# Side-chain swaps in a minibinder against cellulose synthase operon protein D

The starting design is a 91-residue minibinder that lays its second and third helices against a mostly helical face of cellulose synthase operon protein D from Enterobacteriaceae. Every structure described here, and every gain, loss or tie, is a computational estimate rather than a measurement.

Target sequence: MNDAQLLQYFQNQQTQSGWFALLHTMVENMVANVGESQSHAFLTQMGDDLGKRFPLPLSNTVGELETAINNQLARFNWGYIDIDASETALLIRHRALPTPSDEARQTAWSHAMSAVLEGLYARWLQSQGGKPTVALWRESAPSATEVHFRYQNSR

Starting binder: SEIERLFAELQEELDIARDEDPPGYRYVSNQKDALREFYGMGQDDLDYVANFDDPMNEDYYDNGELFLVIVESFLRWYIELLREAKAARRQ

Predicted complex (target, then binder):
């Protein structure tokens, strides 16, 4: 194990202590008992609640918004993002998302955390002046630790 | 506290479900036990922050409030889940 892998190991131990294992188990049990659709709705609502509890300062530029979001994500140790803005959309690339080491459980966790993040980012963007009718959704997941969200009028 | 009130409210609904819906009781009771772990972790983290005496800085994580929001969200959801099941049984 090289020095970078050892640092990653210690960082993972701090963010994946007992609470991560408990939360992961509770989410798995929820999906198994009520199904993915109802679970997604609940997790999105939890994300919305988090966005209200941890508000962002008002931002005047995409770069300021990116910094504000990254400051809040650092408090959660949930990784970091960059935002790629076009005339019609924002692409939010979420990186270093905490994920279980068991590969068989990574896809389900990615979907569950994506639901939380959909609610969180939608609330935060609405708080910055976005209309409630502008959609935000998980567009893709290049890996177990990276998820892309799109924010735009209609898909 | 609001979280302690919610735990008591959940326990009231669990007591009813124990008699009327034993499988639902078992499921939610197990989730309640996990939620108590989250609550303890959140309180421990908040207690650590409250005792912080260092003017330094700054790379410190503050997960305490996050844990408590998670606990509140799950408690409200399980209370509603049991109440909806109870209402459906009484149709």

From binder helix 2, Tyr27 rests on target Asn33, while Gln31, Ala34 and Leu35 gather around target Met26, and Phe38 covers target Trp19, Leu22 and Leu23. From helix 3, Leu66, Val69, Ile70, Phe74 and Trp77 follow a nonpolar stretch that includes target Leu50, Met46, Phe42 and Met30. Binder Asp62 forms a salt bridge with target Arg75, as do binder Glu65 and Glu72 with target Arg53.

Each variant is built on, and ranked against, the best design so far, called the current lead. All swaps are in the binder.

## Glu72 to Tyr, Trp77 to Val and Tyr78 to Phe

Together these swaps appear detrimental to predicted binding. In the starting design, Glu72 pairs with target Arg53, Trp77 covers target Met30, Val34 and Phe42, and Tyr78 grazes target Met26. The variant cannot be placed reliably, so its contacts are unknown. Lost charge or lost packing could contribute, but no swap can be singled out.

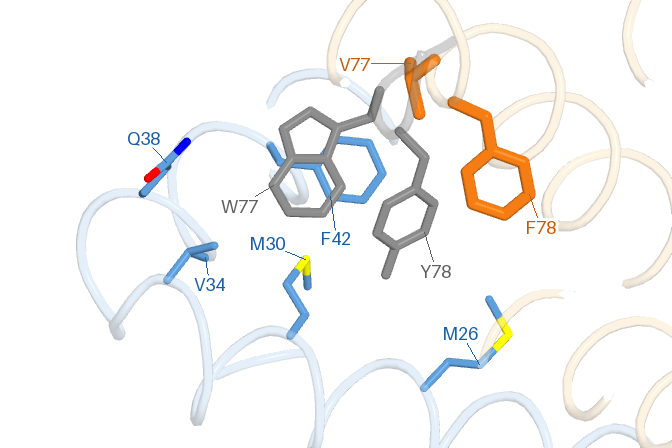
Trp77 to Val and Tyr78 to Phe, overlaid on the earlier pose near target Met26, Met30 and Phe42, with old side chains gray, new ones orange and target residues blue. Throughout, dashed lines are the polar contacts of just the one model drawn; only those that persist from model to model count as bonds in the text.

## Phe38 to Asp, Leu66 to Phe and Val69 to Met

Computed ranking places this trio below the current lead, with no dependable binding geometry. Asp38 puts a charge where a ring lay on target Trp19, Leu22 and Leu23, and burying a carboxylate is usually costly. The larger residues at 66 and 69 might also crowd target Leu50.

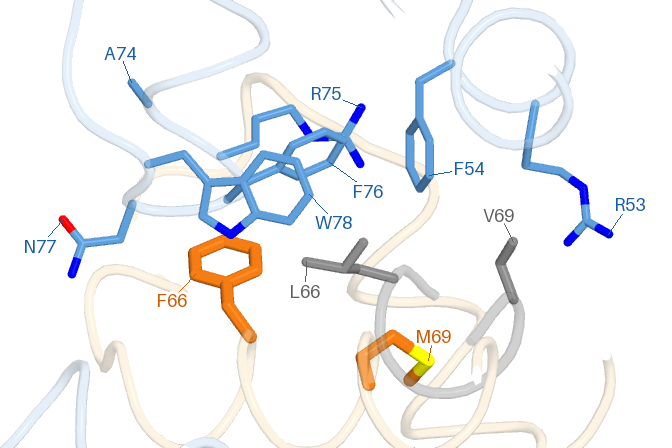
Leu66 to Phe and Val69 to Met, overlaid on the earlier pose near target Arg53, Phe54, Phe76 and Trp78.

## Trp77 to Phe

Against the current lead, this variant wins on predicted affinity by a wide margin and takes its place. Phe77 keeps the contacts with target Met30, Val34 and Phe42 and adds Gln38. Elsewhere, binder Met41 reaches target Leu22, and binder Leu81 reaches target Val34. Removing the bulky indole may let the helices settle more closely.

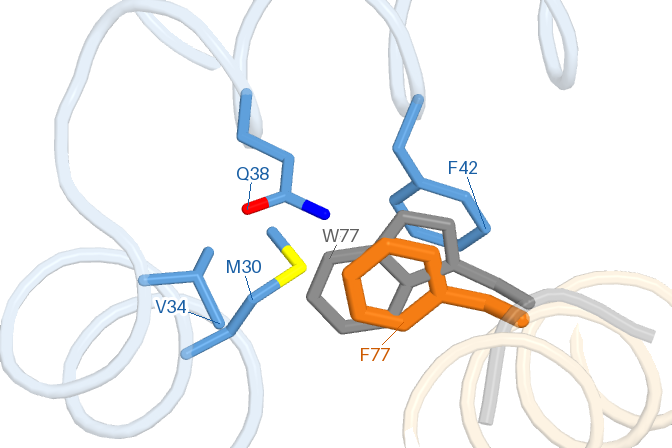
Trp77 to Phe among target Met30, Val34, Gln38 and Phe42.

## Met56 to Gln

This variant is expected to bind about as well as the current lead, which stays in place. Position 56 lies in a loop, and neither side chain makes lasting contact with the target, which probably explains the indifference.

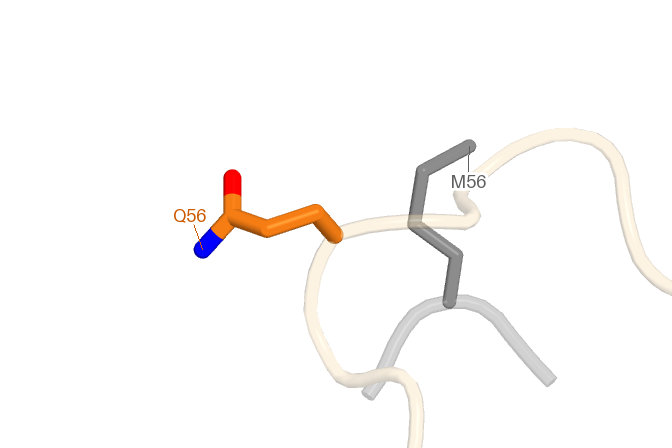
Met56 to Gln, with the old binder overlaid on the new pose and no target residue near enough to draw.

## Asn57 to Asp and Val69 to Ser

The binder bearing these swaps is predicted to perform like the current lead, and neither is kept. Position 57 has no steady partner before or after. Val69 lies against target Asp49, Leu50 and Arg53, whereas Ser69 touches only Arg53 but hydrogen-bonds to it. That bond, with a new contact between binder Tyr27 and target Met30, may offset the lost packing.

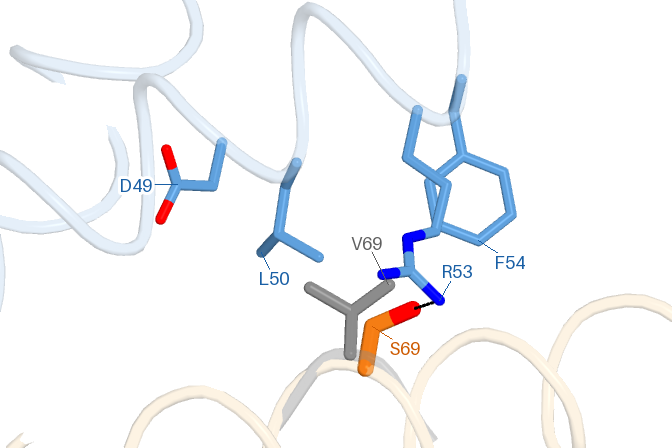
Val69 to Ser beside target Asp49, Leu50, Arg53 and Phe54.

## Phe38 to Asn, Asn63 to Phe and Ile70 to Leu

This combination appears severely detrimental to predicted binding and yields no trustworthy pose. In the current lead, Phe38 covers target Trp19, Leu22 and Met26, Asn63 brushes target Arg75 and Phe76, and Ile70 meets target Met46. A polar residue facing the nonpolar patch at 38 is again a plausible cause, though again it comes with other swaps.

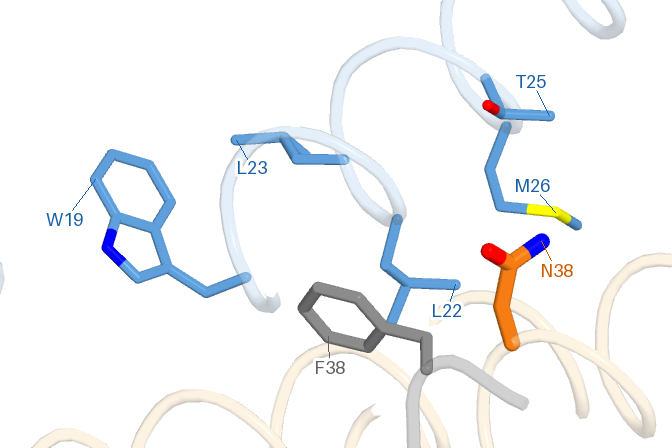
Phe38 to Asn near target Trp19, Leu22, Leu23 and Met26.

## Phe77 to Leu

Modelling places this swap far below the current lead. Leu77 still touches target Met30 and Phe42 but lets go of Val34 and Gln38. Binder Gln31 also loses its hydrogen bond to the target Met26 backbone, and binder Ile70 leaves target Met46, although binder Phe74 gains target Met30. Such scattered changes suggest that leucine alters how the whole binder sits.

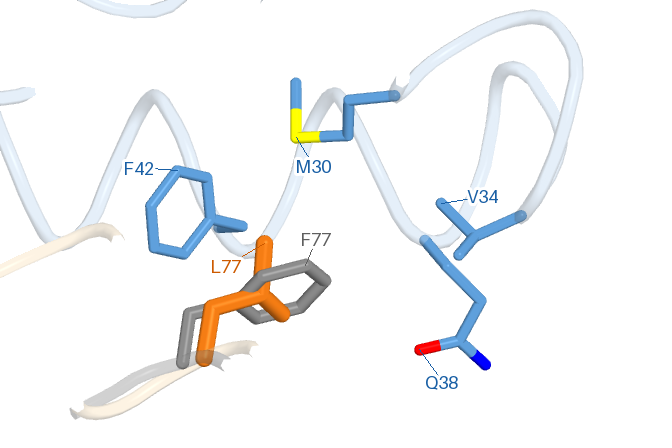
Phe77 to Leu among target Met30, Val34, Gln38 and Phe42.

## Tyr27 to Phe

Against the current lead, this variant wins decisively on predicted affinity and is carried forward. Tyr27 contacts target Asn29 and Asn33, and Phe27 extends this to Met30 and Val34, while binder Leu81 slips off target Val34. Without a hydroxyl that needs water or a bonding partner, the ring can presumably lie further onto the nonpolar surface.

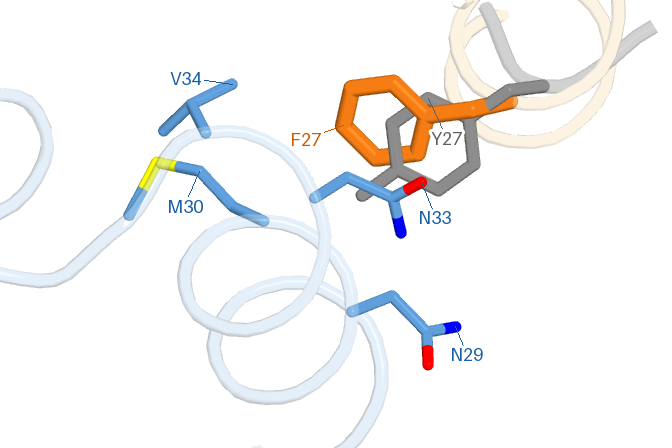
Tyr27 to Phe beside target Asn29, Met30, Asn33 and Val34.

## Ala34 to Pro

This variant is expected to bind much worse than the current lead, and its position on the target is unresolved. Ala34 sits within helix 2, against target Met26. Proline lacks the backbone hydrogen that a helix needs, so it probably distorts the segment carrying binder Phe27 and Phe38.

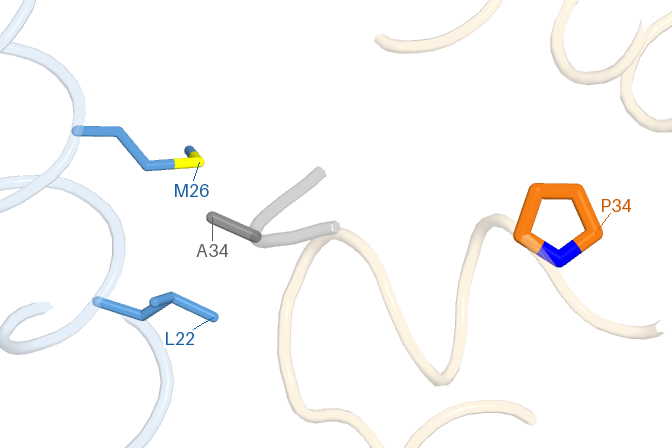
Ala34 to Pro, overlaid on the earlier pose near target Leu22 and Met26.

## Phe74 to Leu

The binder bearing Leu74 is predicted to underperform the current lead badly. Both side chains touch target Phe42 and Met46, so the local contacts do not explain the drop. Further away, binder Phe27 loses target Val34 and binder Phe77 loses target Gln38, while binder Leu66 and Leu81 gain target Phe54 and Val34, respectively. The ring at 74 may help position its neighbours.

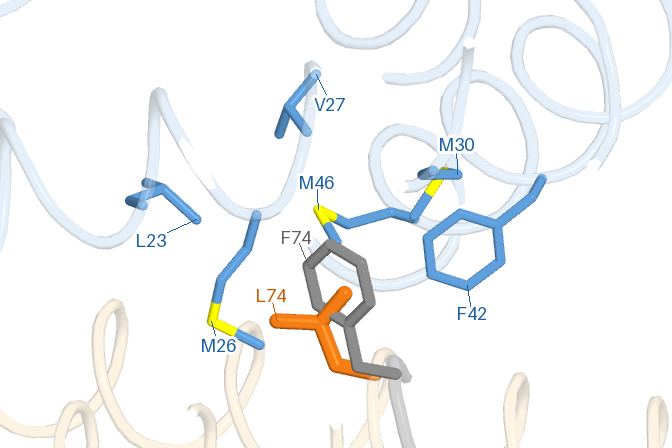
Phe74 to Leu among target Leu23, Met26, Met30, Phe42 and Met46.

## Phe67 to Lys and Phe77 to Ser

This pair appears beneficial to predicted binding, and both swaps enter the current lead. Lys67 lies on target Trp19 as the phenylalanine did, a reasonable match for a long, positively charged side chain. Ser77 retains only target Phe42, but binder Tyr78 now covers target Met30 and binder Ser73 hydrogen-bonds to target Asp49. Binder Ser73 and Phe74 leave target Phe42, and binder Met41 leaves target Gly18.

The new contacts may compensate for the missing ring in a way not seen with Leu77. Neither swap can take the credit alone.

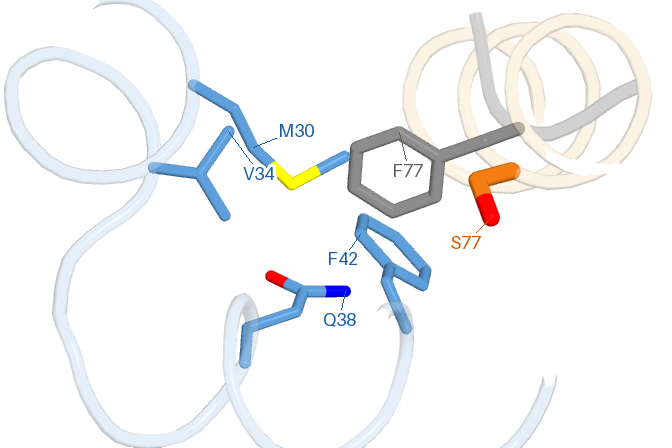
Phe77 to Ser near target Met30, Val34, Gln38 and Phe42.

## Phe74 to Ala

The calculations place this swap far below the current lead and give no credible complex. Phe74 by now nestles among target Leu23, Met26, Met30 and Met46. A methyl group would probably leave much of that hydrophobic hollow empty.

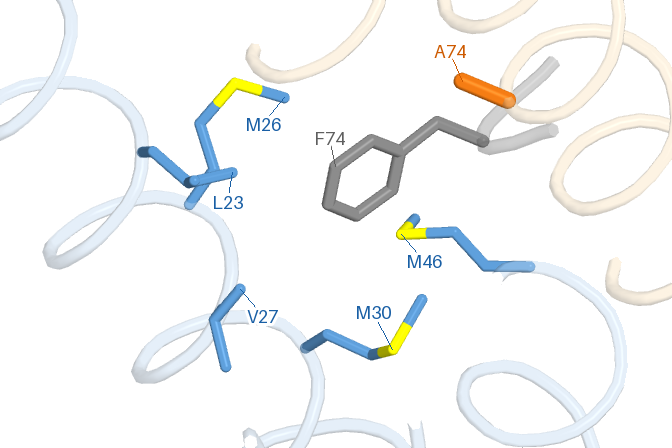
Phe74 to Ala, overlaid on the earlier pose among target Leu23, Met26, Met30 and Met46.

## Glu37 to Lys, Val69 to Asn and Glu84 to Arg

Against the current lead, this variant loses heavily on predicted affinity. Beforehand, Glu37 leans on target Leu22, Val69 meets target Asp49, Leu50 and Arg53, and Glu84 skims target Gln38. Afterwards no reliable pose emerges. Since serine is tolerated at 69, polarity there is an insufficient explanation. The charge reversals may matter, as may asparagine's shape or weak helix preference.

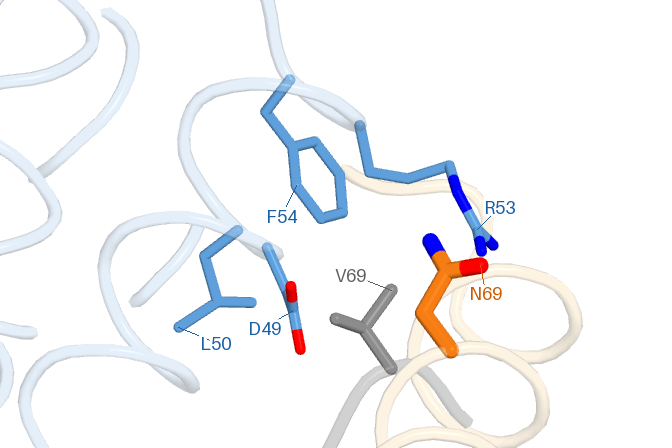
Val69 to Asn, overlaid on the earlier pose beside target Asp49, Leu50 and Arg53.

## Phe74 to Trp

This variant is expected to bind far worse than the current lead and cannot be seated with confidence. The indole is probably too large for the space among target Leu23, Met26, Met30 and Met46. Taken with leucine and alanine, it suggests a site that selects for shape as well as hydrophobicity.

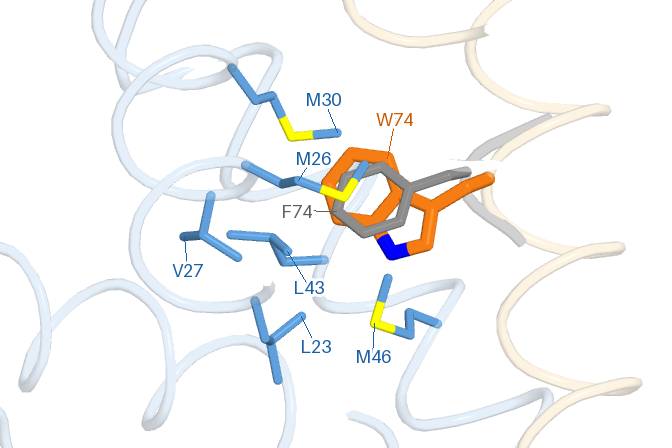
Phe74 to Trp, overlaid on the earlier pose among target Leu23, Met26, Val27, Met30 and Met46.

## Leu81 to Gly

The binder bearing Gly81 falls far short of the current lead in the predictions, with no well-defined placement. Leu81 only brushes target Val34 and Phe42, so lost contact hardly accounts for this. Glycine's flexibility may instead weaken helix 3.

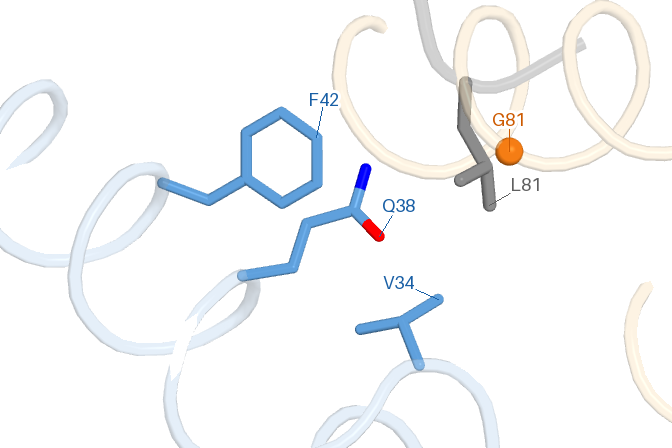
Leu81 to Gly near target Val34, Gln38 and Phe42.

## Asp59 to Tyr, Asn63 to Gln and Glu65 to Met

These swaps appear beneficial to predicted binding, and all three are kept. Asp59 and Asn63 scarcely reach target Arg75, whereas Tyr59 lies against it and the longer Gln63 hydrogen-bonds to its backbone. Met65 gives up the salt bridge to target Arg53 but stays on target Phe54. Closer engagement of the target's Arg75 may outweigh that loss, though the contributions are not separated.

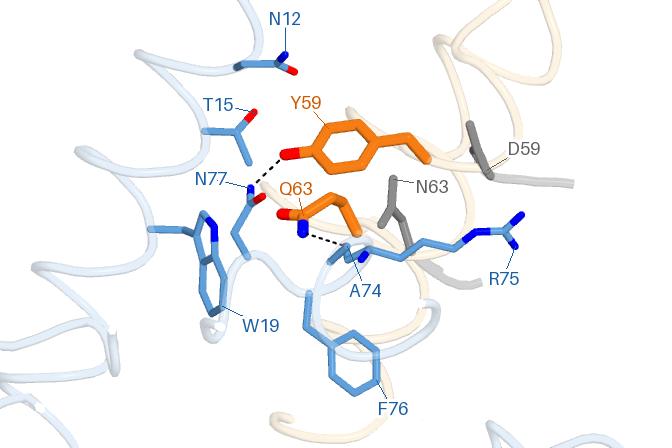
Asn63 to Gln and Asp59 to Tyr near target Trp19, Arg75 and Phe76.

## Leu81 to His

Computed ranking puts this swap level with the current lead, so leucine stays. His81 rests more fully on target Val34 and Phe42, without evident benefit. Set beside glycine, it suggests that supporting the helix matters more here than the exact contact.

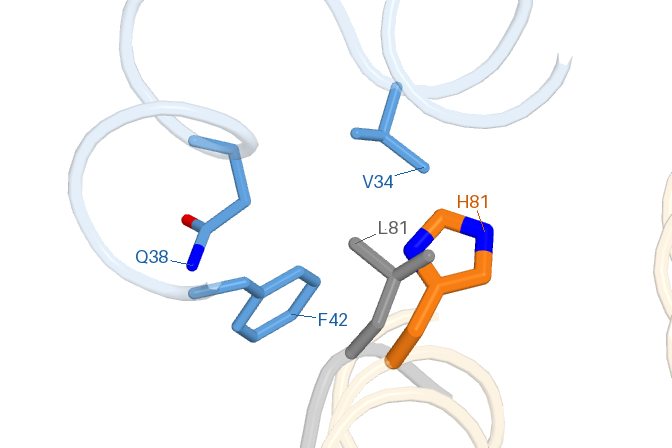
Leu81 to His near target Val34, Gln38 and Phe42.

## Ala34 to Leu

Against the current lead, this variant ties on predicted affinity and is not adopted. Leu34 keeps target Met26 and adds Leu22. Binder Gln31 gains a hydrogen bond to target Asn29, and binder Phe38 and Phe74 pick up target Met26 and Val27, respectively. The added contacts bring no clear gain, but the tolerance of bulk supports a backbone explanation for proline's effect.

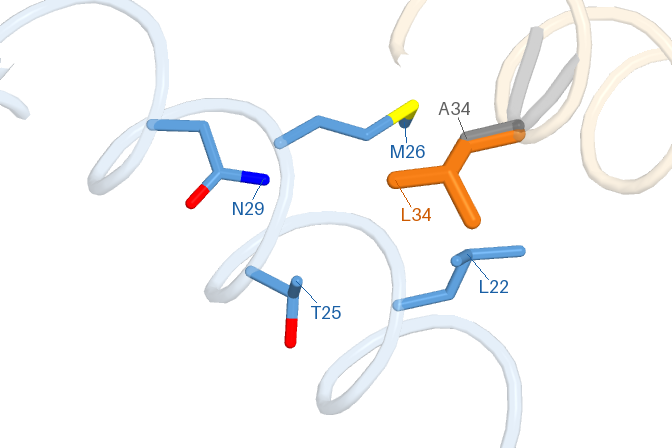
Ala34 to Leu beside target Leu22, Thr25, Met26 and Asn29.

## The final design

The best-ranked design carries Tyr27 to Phe, Asp59 to Tyr, Asn63 to Gln, Glu65 to Met, Phe67 to Lys and Trp77 to Ser, the last by way of phenylalanine. It is predicted to bind far better than the start, with a confidently modelled interface.

Final binder: SEIERLFAELQEELDIARDEDPPGYRFVSNQKDALREFYGMGQDDLDYVANFDDPMNEYYYDQGMLKLVIVESFLRSYIELLREAKAARRQ

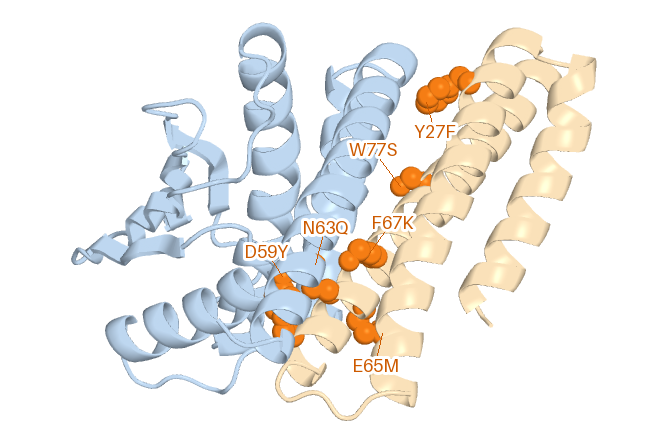
The final complex, with the target pale blue, the binder pale orange and side chains that differ from the start as orange spheres.

## What the target wants from a binder

The predictions favor two intact helices covering the target's methionine-rich surface. The clearest preferences are phenylalanine at binder position 74, among target Leu23, Met26, Met30 and Met46, and phenylalanine over tyrosine at 27, beside target Met30 and Val34. Binder Phe38, Leu66 and Ile70 extend the nonpolar face, though the evidence for them comes only from combined swaps.

Around this core, the favored design meets target Arg75 with binder Glu58, Tyr59, Asp62 and Gln63, target Arg53 with binder Glu72, and target Asp49 with binder Ser73. Binder position 77 follows no simple size rule: phenylalanine ranks well above tryptophan and leucine, yet serine paired with Lys67 improves on it once Phe27 is present. Binder positions 34, 56, 69 and 81 allow some variation.

The predictions disfavor leucine, alanine or tryptophan at 74 and, less certainly, polar residues at 38. They also argue against helix breakers, whether proline in the interface at 34 or glycine at its edge at 81.